# Sequence changes in a minibinder against a Terrisporobacter sensory transduction regulator

The target was a sensory transduction regulator from Terrisporobacter, possibly a single domain of it.

Target sequence: MENLQVKKVLLEEALRKKSMENMFTIVEKDNLVLFRSFQDIYANNCLTAIILSESAYTMINIFFGKLTLEDKREEVLKLINDLNISYTANKFVLSQSNELILQVPYISLVDDFNGEIVIDLLRELLIILVKKEYIKFQDILGDSMMMDFKNN

Starting binder sequence: HIDPNSPEGKAEKTFIAAQRNPNVKLQQLTLNEDTSDLTKLGSFEHQGLEITLYQDKDGDYYFRIKVI

A model of the two together, with the target as the first chain:
Amino acid sequence: MENLQVKKVLLEEALRKKSMENMFTIVEKDNLVLFRSFQDIYANNCLTAIILSESAYTMINIFFGKLTLEDKREEVLKLINDLNISYTANKFVLSQSNELILQVPYISLVDDFNGEIVIDLLRELLIILVKKEYIKFQDILGDSMMMDFKNN
Amino acid sequence: HIDPNSPEGKAEKTFIAAQRNPNVKLQQLTLNEDTSDLTKLGSFEHQGLEITLYQDKDGDYYFRIKVI
């Protein structure tokens, strides 16, 4: 609890320093603190979640699509495996709920926690998607991959 | 970097100031939210992202983020 709240404040301070504080909505539940934001990648409104916990792991996630075409599952899994081979730490995931996620861990003890590094890692993931990898999923799934937050 | 007197520069200054003004709201819009009742103030690049800023009749602010 105390380490989690210290990391929350440090990330809030880093966002404020960059004038990004209102880009994120903070949700606290289940001993986690989530910083959530939406960014458009092409026409797809994607969800960013930075997840703080009492552990040394801070998880930076971008939910950038979904799998609704079952006949494309094997092709998507093949692409995911090929991408994960080519990246050192970034991980593409198809979740149990058929969500397409790009994630990276930031591993730090609370005394070494640096919110600016977290923001930089998020920015790198967004760049990877918009410049390189999103279109590869779109070539397979088309508009069917587009996220639908709220009720459409 | 941006001309502060341009519409883009004015929108950027407004965005930064609104984040720290407790008397106004600044809220993110999702892609599907209707903007027909909002006035578009401008678009600008901030921290590698394209921000489009809007304002409603009550003076409260809204924005969208596009990755560029």

All structures and changes in binding were computed, and none was measured in the laboratory.

## Trial 1: F63D

Binder F63, in strand 4, packed against target N22 and M23. F63D was predicted to underperform the starting design. The variant could not be placed reliably on the target, probably because a short, charged aspartate is a poor substitute for an aromatic ring against methionine.

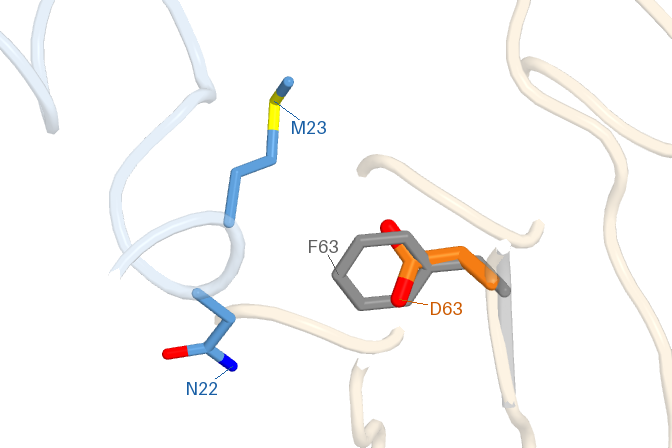
F63D beside target N22 and M23, with the old side chain in gray, the new one in orange and target residues in blue. The close-ups each come from a single predicted structure, whose polar contacts are dashed; the description keeps to bonds found in a majority of the models.

## Trial 2: I65Y

Binder I65, also in strand 4, lay against target M23 and Q39 and hydrogen-bonded backbone to backbone with D40. The sequence containing I65Y was predicted to bind more loosely than the starting design. No dependable binding mode emerged, and the larger tyrosine may not fit where the two backbones pair.

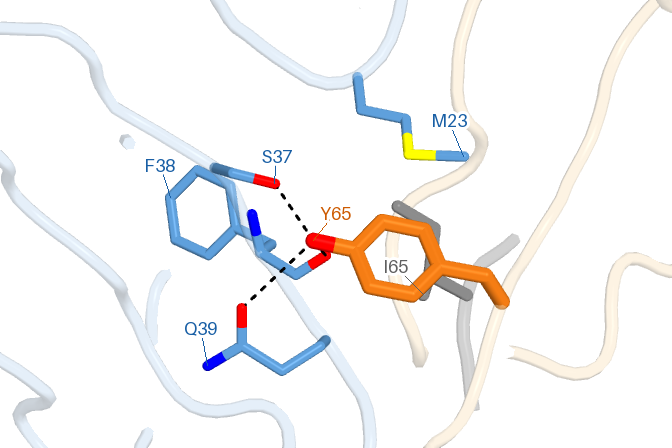
I65Y with target M23, S37, F38 and Q39.

## Trial 3: H46F+Q55E+I68L

Binder H46, in strand 2, hydrogen-bonded to the backbone of target K18 and S19 and rested on S19. Binder Q55, in strand 3, had no stable contact, and terminal I68 grazed target V130 and K131. The modelled grip of the variant loosened, and its position became uncertain. Phenylalanine cannot make histidine's side-chain hydrogen bonds, a plausible cause, although H46F was not tested alone.

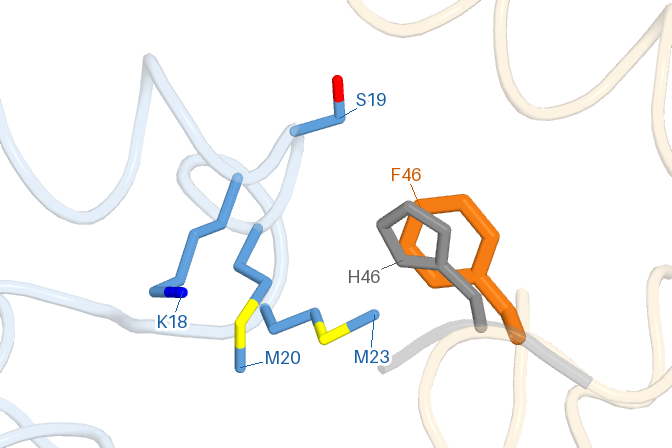
H46F with target K18, S19, M20 and M23.

## Trial 4: R20L

Binder R20, in helix 1, formed a salt bridge with target E21 and hydrogen bonds to target S19 and the R16 backbone, despite the nearby positive charge of R16. The outcome of R20L was a predicted loss of binding, with no well-defined complex. Leucine can make none of these side-chain interactions, which apparently outweighed any relief from charge repulsion.

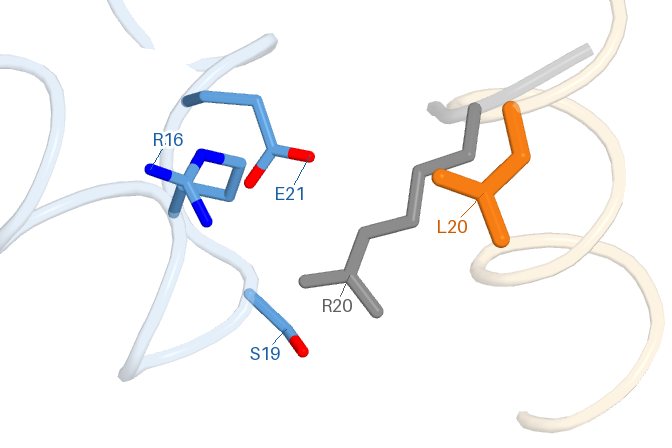
R20L with target R16, S19 and E21.

## Trial 5: Q28M+L31V+L49F

Binder Q28, in strand 1, touched target F38 and hydrogen-bonded to its backbone. Binder loop residue L31 lay against target N45, while L49, in binder strand 3, only brushed target M23 and L126. The prediction suggested that these changes may leave the binder about as potent as the starting design, which was retained.

Binder M28 reached target M23, S37 and F38, binder V31 still met target N45, and binder F49 contacted target M20, M23, Q39 and L126. However, binder F15 and I51 lost their packing against target M23, possibly offsetting the added contact.

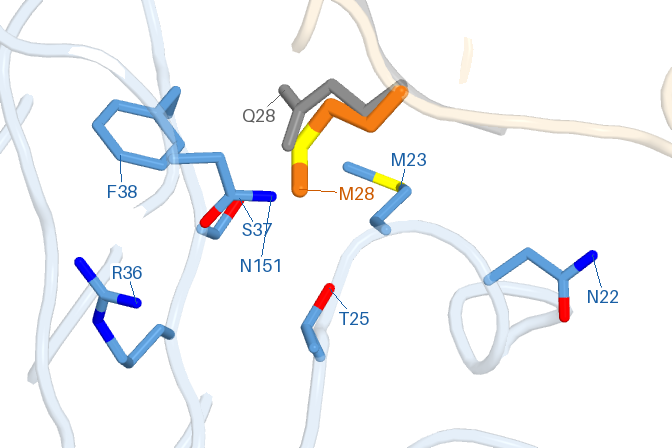
Q28M amid target residues including M23, S37 and F38.

## Trial 6: Q28V+L31I+V67H

Binder Q28 and L31 contacted target F38 and N45, respectively. Binder V67, in strand 4, nestled among target Q39, I41, L126 and V130 and paired with the D40 backbone. When assessed, the variant fell short of the starting design in predicted binding and had no reliable placement. A larger, polar histidine probably suits that mostly hydrophobic patch poorly, though the other changes may have contributed.

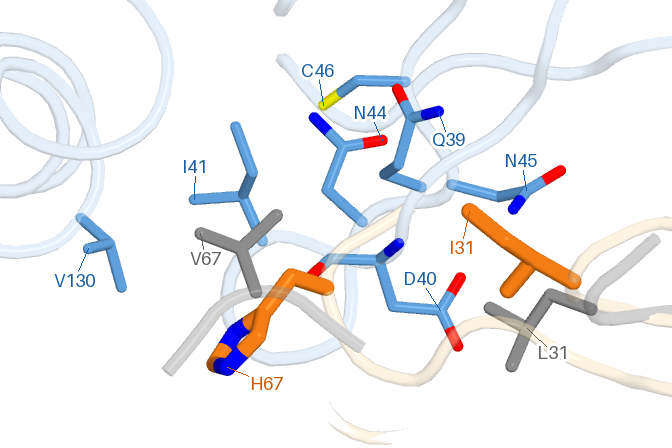
V67H and L31I, with the variant laid onto the earlier design's pose, near target residues including Q39, I41, N45 and V130.

## Trial 7: L26Y

Binder L26, in strand 1, packed against target N22 and hydrogen-bonded to it through the backbone. The sequence containing L26Y bound more loosely than the starting design in the prediction, and its orientation was unresolved. Tyrosine has the same backbone groups, so the bulk of its ring is the likelier difficulty.

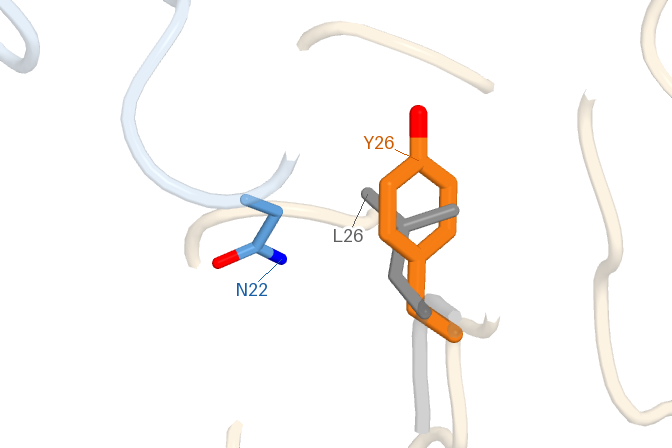
L26Y beside target N22.

## Trial 8: L31A+K66L+I68V

Binder L31 touched target N45, binder K66 in strand 4 lay against target D40, and binder I68 skimmed target V130 and K131. The variant's computed grip was looser than that of the starting design, and no trustworthy complex was obtained. Reduced packing from alanine and removal of a positive charge near target D40 are both possible reasons.

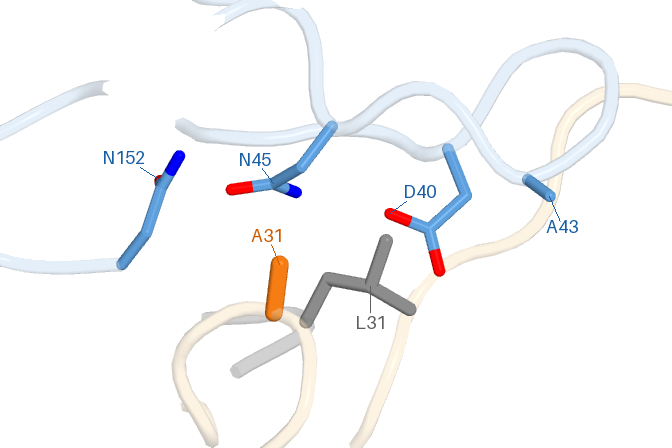
L31A with target D40, A43, N45 and N152.

## Trial 9: Q28M+K40Y+L49F

Binder Q28 contacted target F38, binder K40 in strand 2 had no persistent contact, and binder L49 just reached target M23 and L126. The outcome was a predicted gain in binding, and this variant became the best design so far.

Binder M28 packed against target M23, S37 and F38, and binder F49 against target M23, Q39 and L126. Binder F15 again lost contact with target M23, but binder I51 kept it. Fuller hydrophobic coverage of this methionine may have helped. Yet trial 5 shared Q28M+L49F without a gain, and binder Y40 made no steady contact, so the structures do not fully explain the difference.

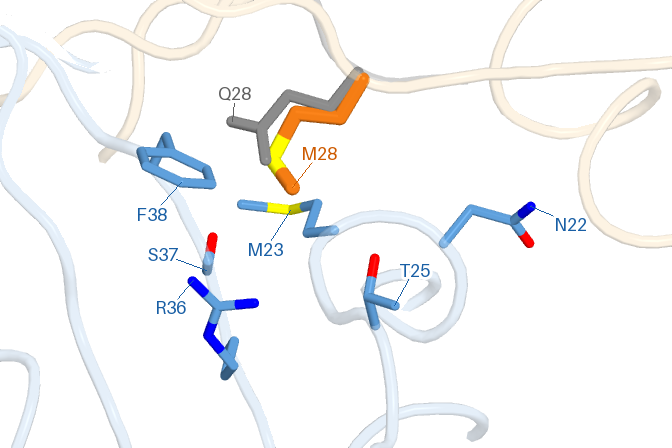
Q28M with target N22, M23, T25, R36, S37 and F38.

## Trial 10: R20H+L31S+K66N

Binder R20 made polar contacts with target R16, S19 and E21. Binder L31 packed against target N45, now with a backbone hydrogen bond as well, and binder K66 touched target D40. The variant was predicted to underperform the best design so far.

Binder S31 preserved the contacts with target N45, but binder H20 scarcely reached target S19 and E21, and binder N66 only grazed target D40. The shorter side chains at binder positions 20 and 66 offer a likely explanation, although serine cannot be cleared.

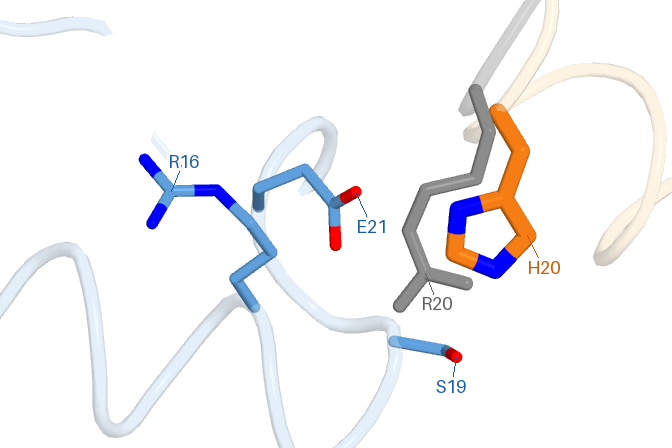
R20H with target R16, S19 and E21.

## Trial 11: L31V+G42A+Q47E

Binder L31 contacted target N45, and binder G42, in strand 2, had no stable target partner. Binder loop residue Q47 lay against target K18 and M20, with a backbone hydrogen bond to target R123. The sequence containing these changes was predicted to bind more tightly than the best design so far, and all were carried forward.

Binder E47 kept the earlier contacts and added salt bridges to target K18 and R123. Binder V31 gained packing against target D40, and binder F15 returned to target M23. Placing an acid between basic residues is an attractive explanation, but its contribution was not isolated.

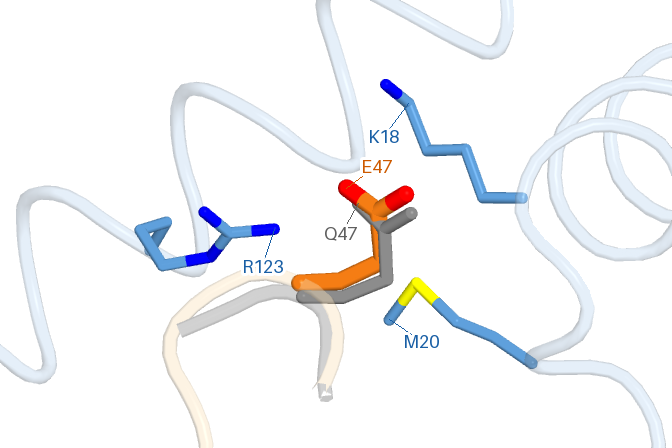
Q47E with target K18, M20 and R123.

## Trial 12: Q27E+V31I+E47G

Binder Q27, in strand 1, had no lasting contact. Binder V31 touched target D40 and N45, and binder E47 bridged target K18 and R123. The modelled grip loosened greatly relative to the best design so far.

Binder G47 retained only a glancing contact with target R123, binder I31 kept target N45 but lost D40, and binder E27 remained unengaged. Binder F49 gained contact with target M20. The missing salt bridges and a more flexible loop may account for much of the loss, though the changes were only tested together.

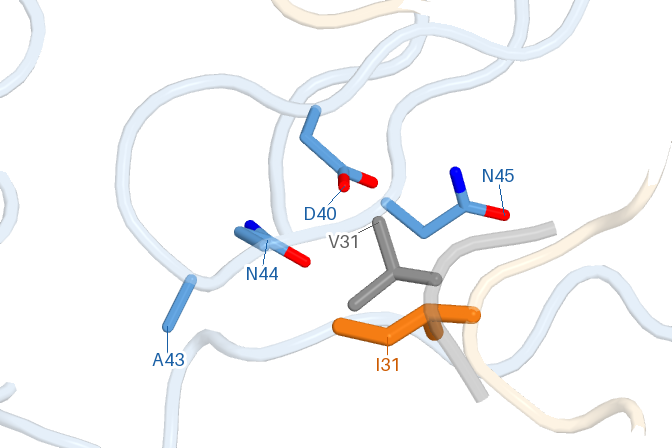
V31I with target D40, A43, N44 and N45.

## Trial 13: I16Q+Q19H+I65H

In helix 1, binder I16 rested on target S19, while binder Q19 hydrogen-bonded to the backbone of target S19, E21 and N22. Binder I65 contacted target M23, Q39 and D40. By prediction, these changes may render the binder far less potent than the best design so far. No credible arrangement of the complex was found. Histidine may fail to reproduce glutamine's hydrogen bonds or, like tyrosine earlier, fit poorly at binder position 65.

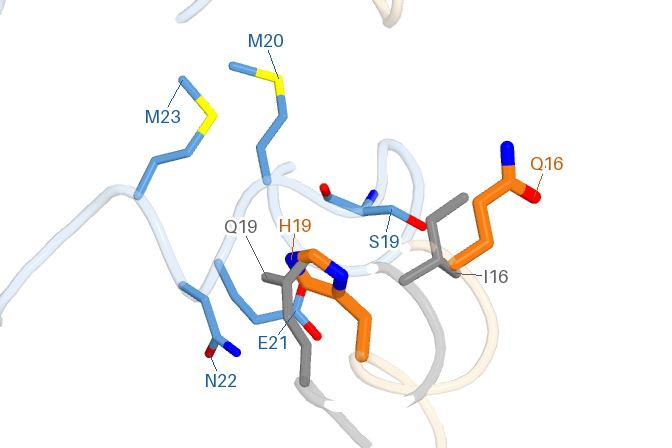
Q19H and I16Q with target S19, M20, E21, N22 and M23.

## Trial 14: V31E

Binder V31 packed against target D40 and N45, with a backbone hydrogen bond to the latter. The outcome of V31E was a computed loss of binding relative to the best design so far.

Binder E31 kept that bond and added others to the backbone of target F149 and K150, but it gave up valine's packing and approached the acidic target D148. Elsewhere, binder R64 formed a salt bridge with target D40, and binder F15 left target M23. Repulsion and lost packing probably outweighed the new polar contacts.

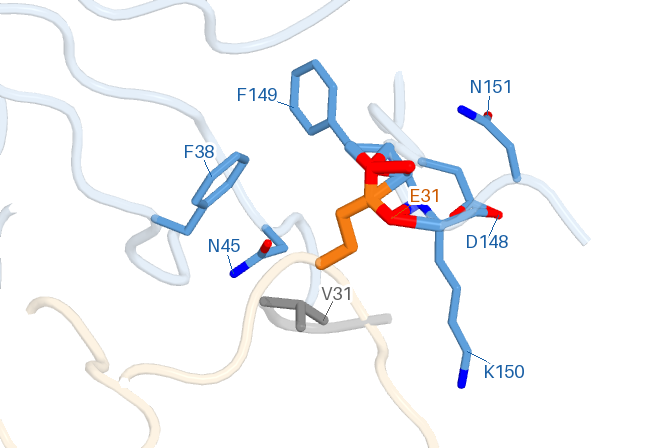
V31E, with the old binder laid onto the new pose, near target residues including N45, D148, F149 and K150.

## Trial 15: F15Y+E47Y+F49W

Binder F15, in helix 1, touched target M23, binder E47 paired with target K18 and R123, and binder F49 packed against target M23, Q39 and L126. In predicted binding, the variant fell far below the best design so far, and it could not be positioned with confidence. Loss of the negative charge or crowding by the larger rings could each be responsible.

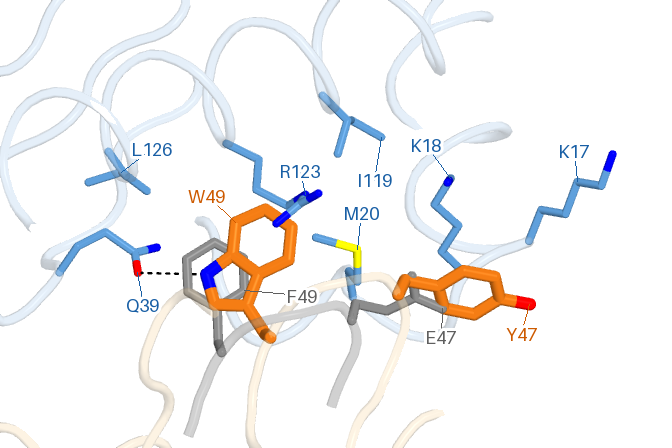
F49W and E47Y among target residues including K18, M20, Q39, R123 and L126.

## Trial 16: N23K

Binder N23 sat in a loop without steady target contact. The sequence containing N23K was predicted to bind more tightly and became the best design so far. Binder K23 made no stable contact either, so direct interactions do not explain the gain.

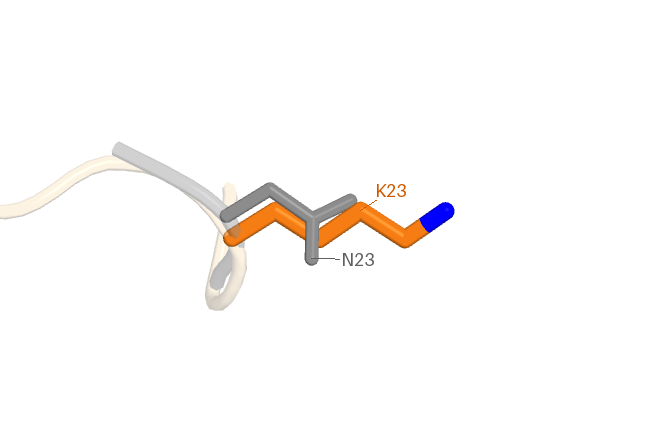
N23K, with no target residue close enough to be drawn.

## Trial 17: R64K

Binder R64 lay in strand 4 but did not consistently touch the target. The computed grip of the R64K variant tightened relative to the best design so far, and the change was kept. Binder K64 retained the positive charge and likewise had no regular target partner, leaving the reason unclear.

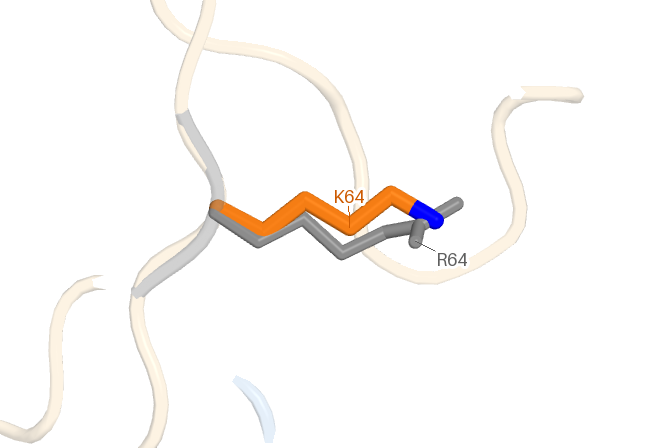
R64K, with no target residue near enough to appear.

## Trial 18: F63T

Binder F63 still packed against target N22 and M23. The outcome of F63T was a large predicted loss of binding against the best design so far. Binder T63 made no stable contact, and binder R20, H46 and F49 lost their packing against target R16, S19 and M20, respectively. Together with F63D, this suggests that the large hydrophobic ring helps seat the surrounding interface.

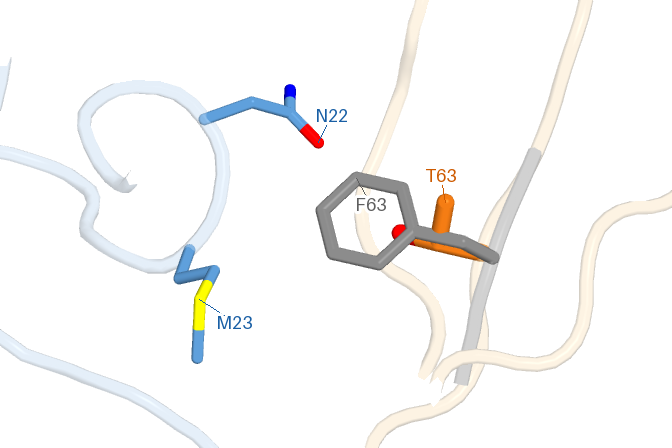
F63T beside target N22 and M23.

## Trial 19: V31S

Binder V31 lay against target D40 and N45. The prediction indicated that V31S may make the binder far less potent than the best design so far. Binder S31 hardly touched target N45, and binder R20 and F49 lost packing against target R16 and M20, respectively. Serine may offer too little nonpolar surface to anchor this loop, although it held target N45 in the different sequence of trial 10.

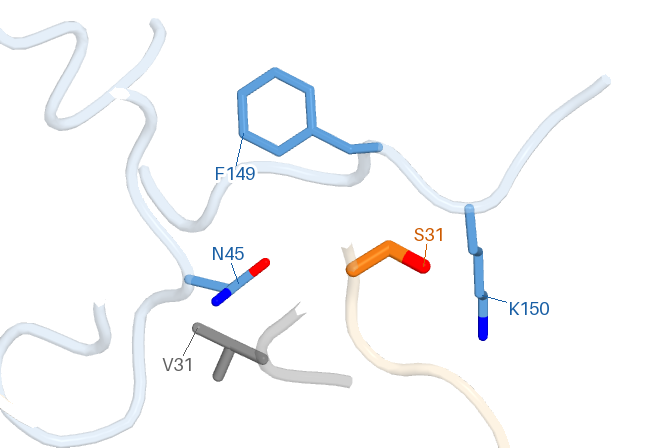
V31S, with the old binder laid onto the new pose, near target N45, F149 and K150.

## Final design: N23K+Q28M+L31V+K40Y+G42A+Q47E+L49F+R64K

The best design overall came from trial 17 and included the changes from trials 9, 11 and 16. It was predicted to bind far better than the starting design, with a confidently modelled interface.

Final binder sequence: HIDPNSPEGKAEKTFIAAQRNPKVKLQMLTVNEDTSDLTYLASFEHEGFEITLYQDKDGDYYFKIKVI

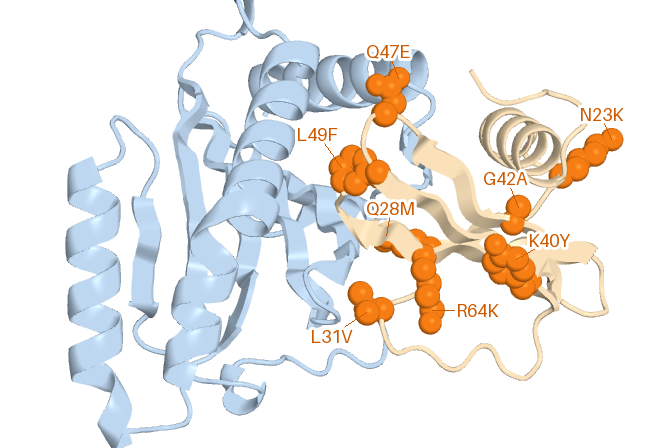
The final complex, with the target in pale blue, the binder in pale orange and side chains that differ from the start as orange spheres.

The predictions favor a hydrophobic cluster around target M23, supplied by binder F15, M28, F49, I51, F63 and I65. Binder I65 and V67 also pair with the backbone of target D40, and binder V67 covers target I41, L126 and V130. Single changes support a large nonpolar ring at binder position 63, and aliphatic side chains over tyrosine at positions 26 and 65. At binder position 31, beside target D40 and N45, valine is favored over serine or glutamate.

Along target residues 16 to 22, the predictions favor polar partners: binder Q19 and H46 bond to the target backbone, and binder R20 pairs with target E21. Of these binder residues, only R20 was tested alone. Glutamate at binder position 47 appears to suit target K18 and R123, although its salt bridges did not persist in the final model. Lysines at binder positions 23 and 64 are favored for reasons the contacts do not reveal.

The predictions argue against shrinking binder F63, replacing binder R20 with leucine, or making binder position 31 polar. Less certainly, because these changes came in combinations, they also disfavor histidine at binder positions 19, 20, 65 and 67, glycine or tyrosine at 47, and tryptophan at 49.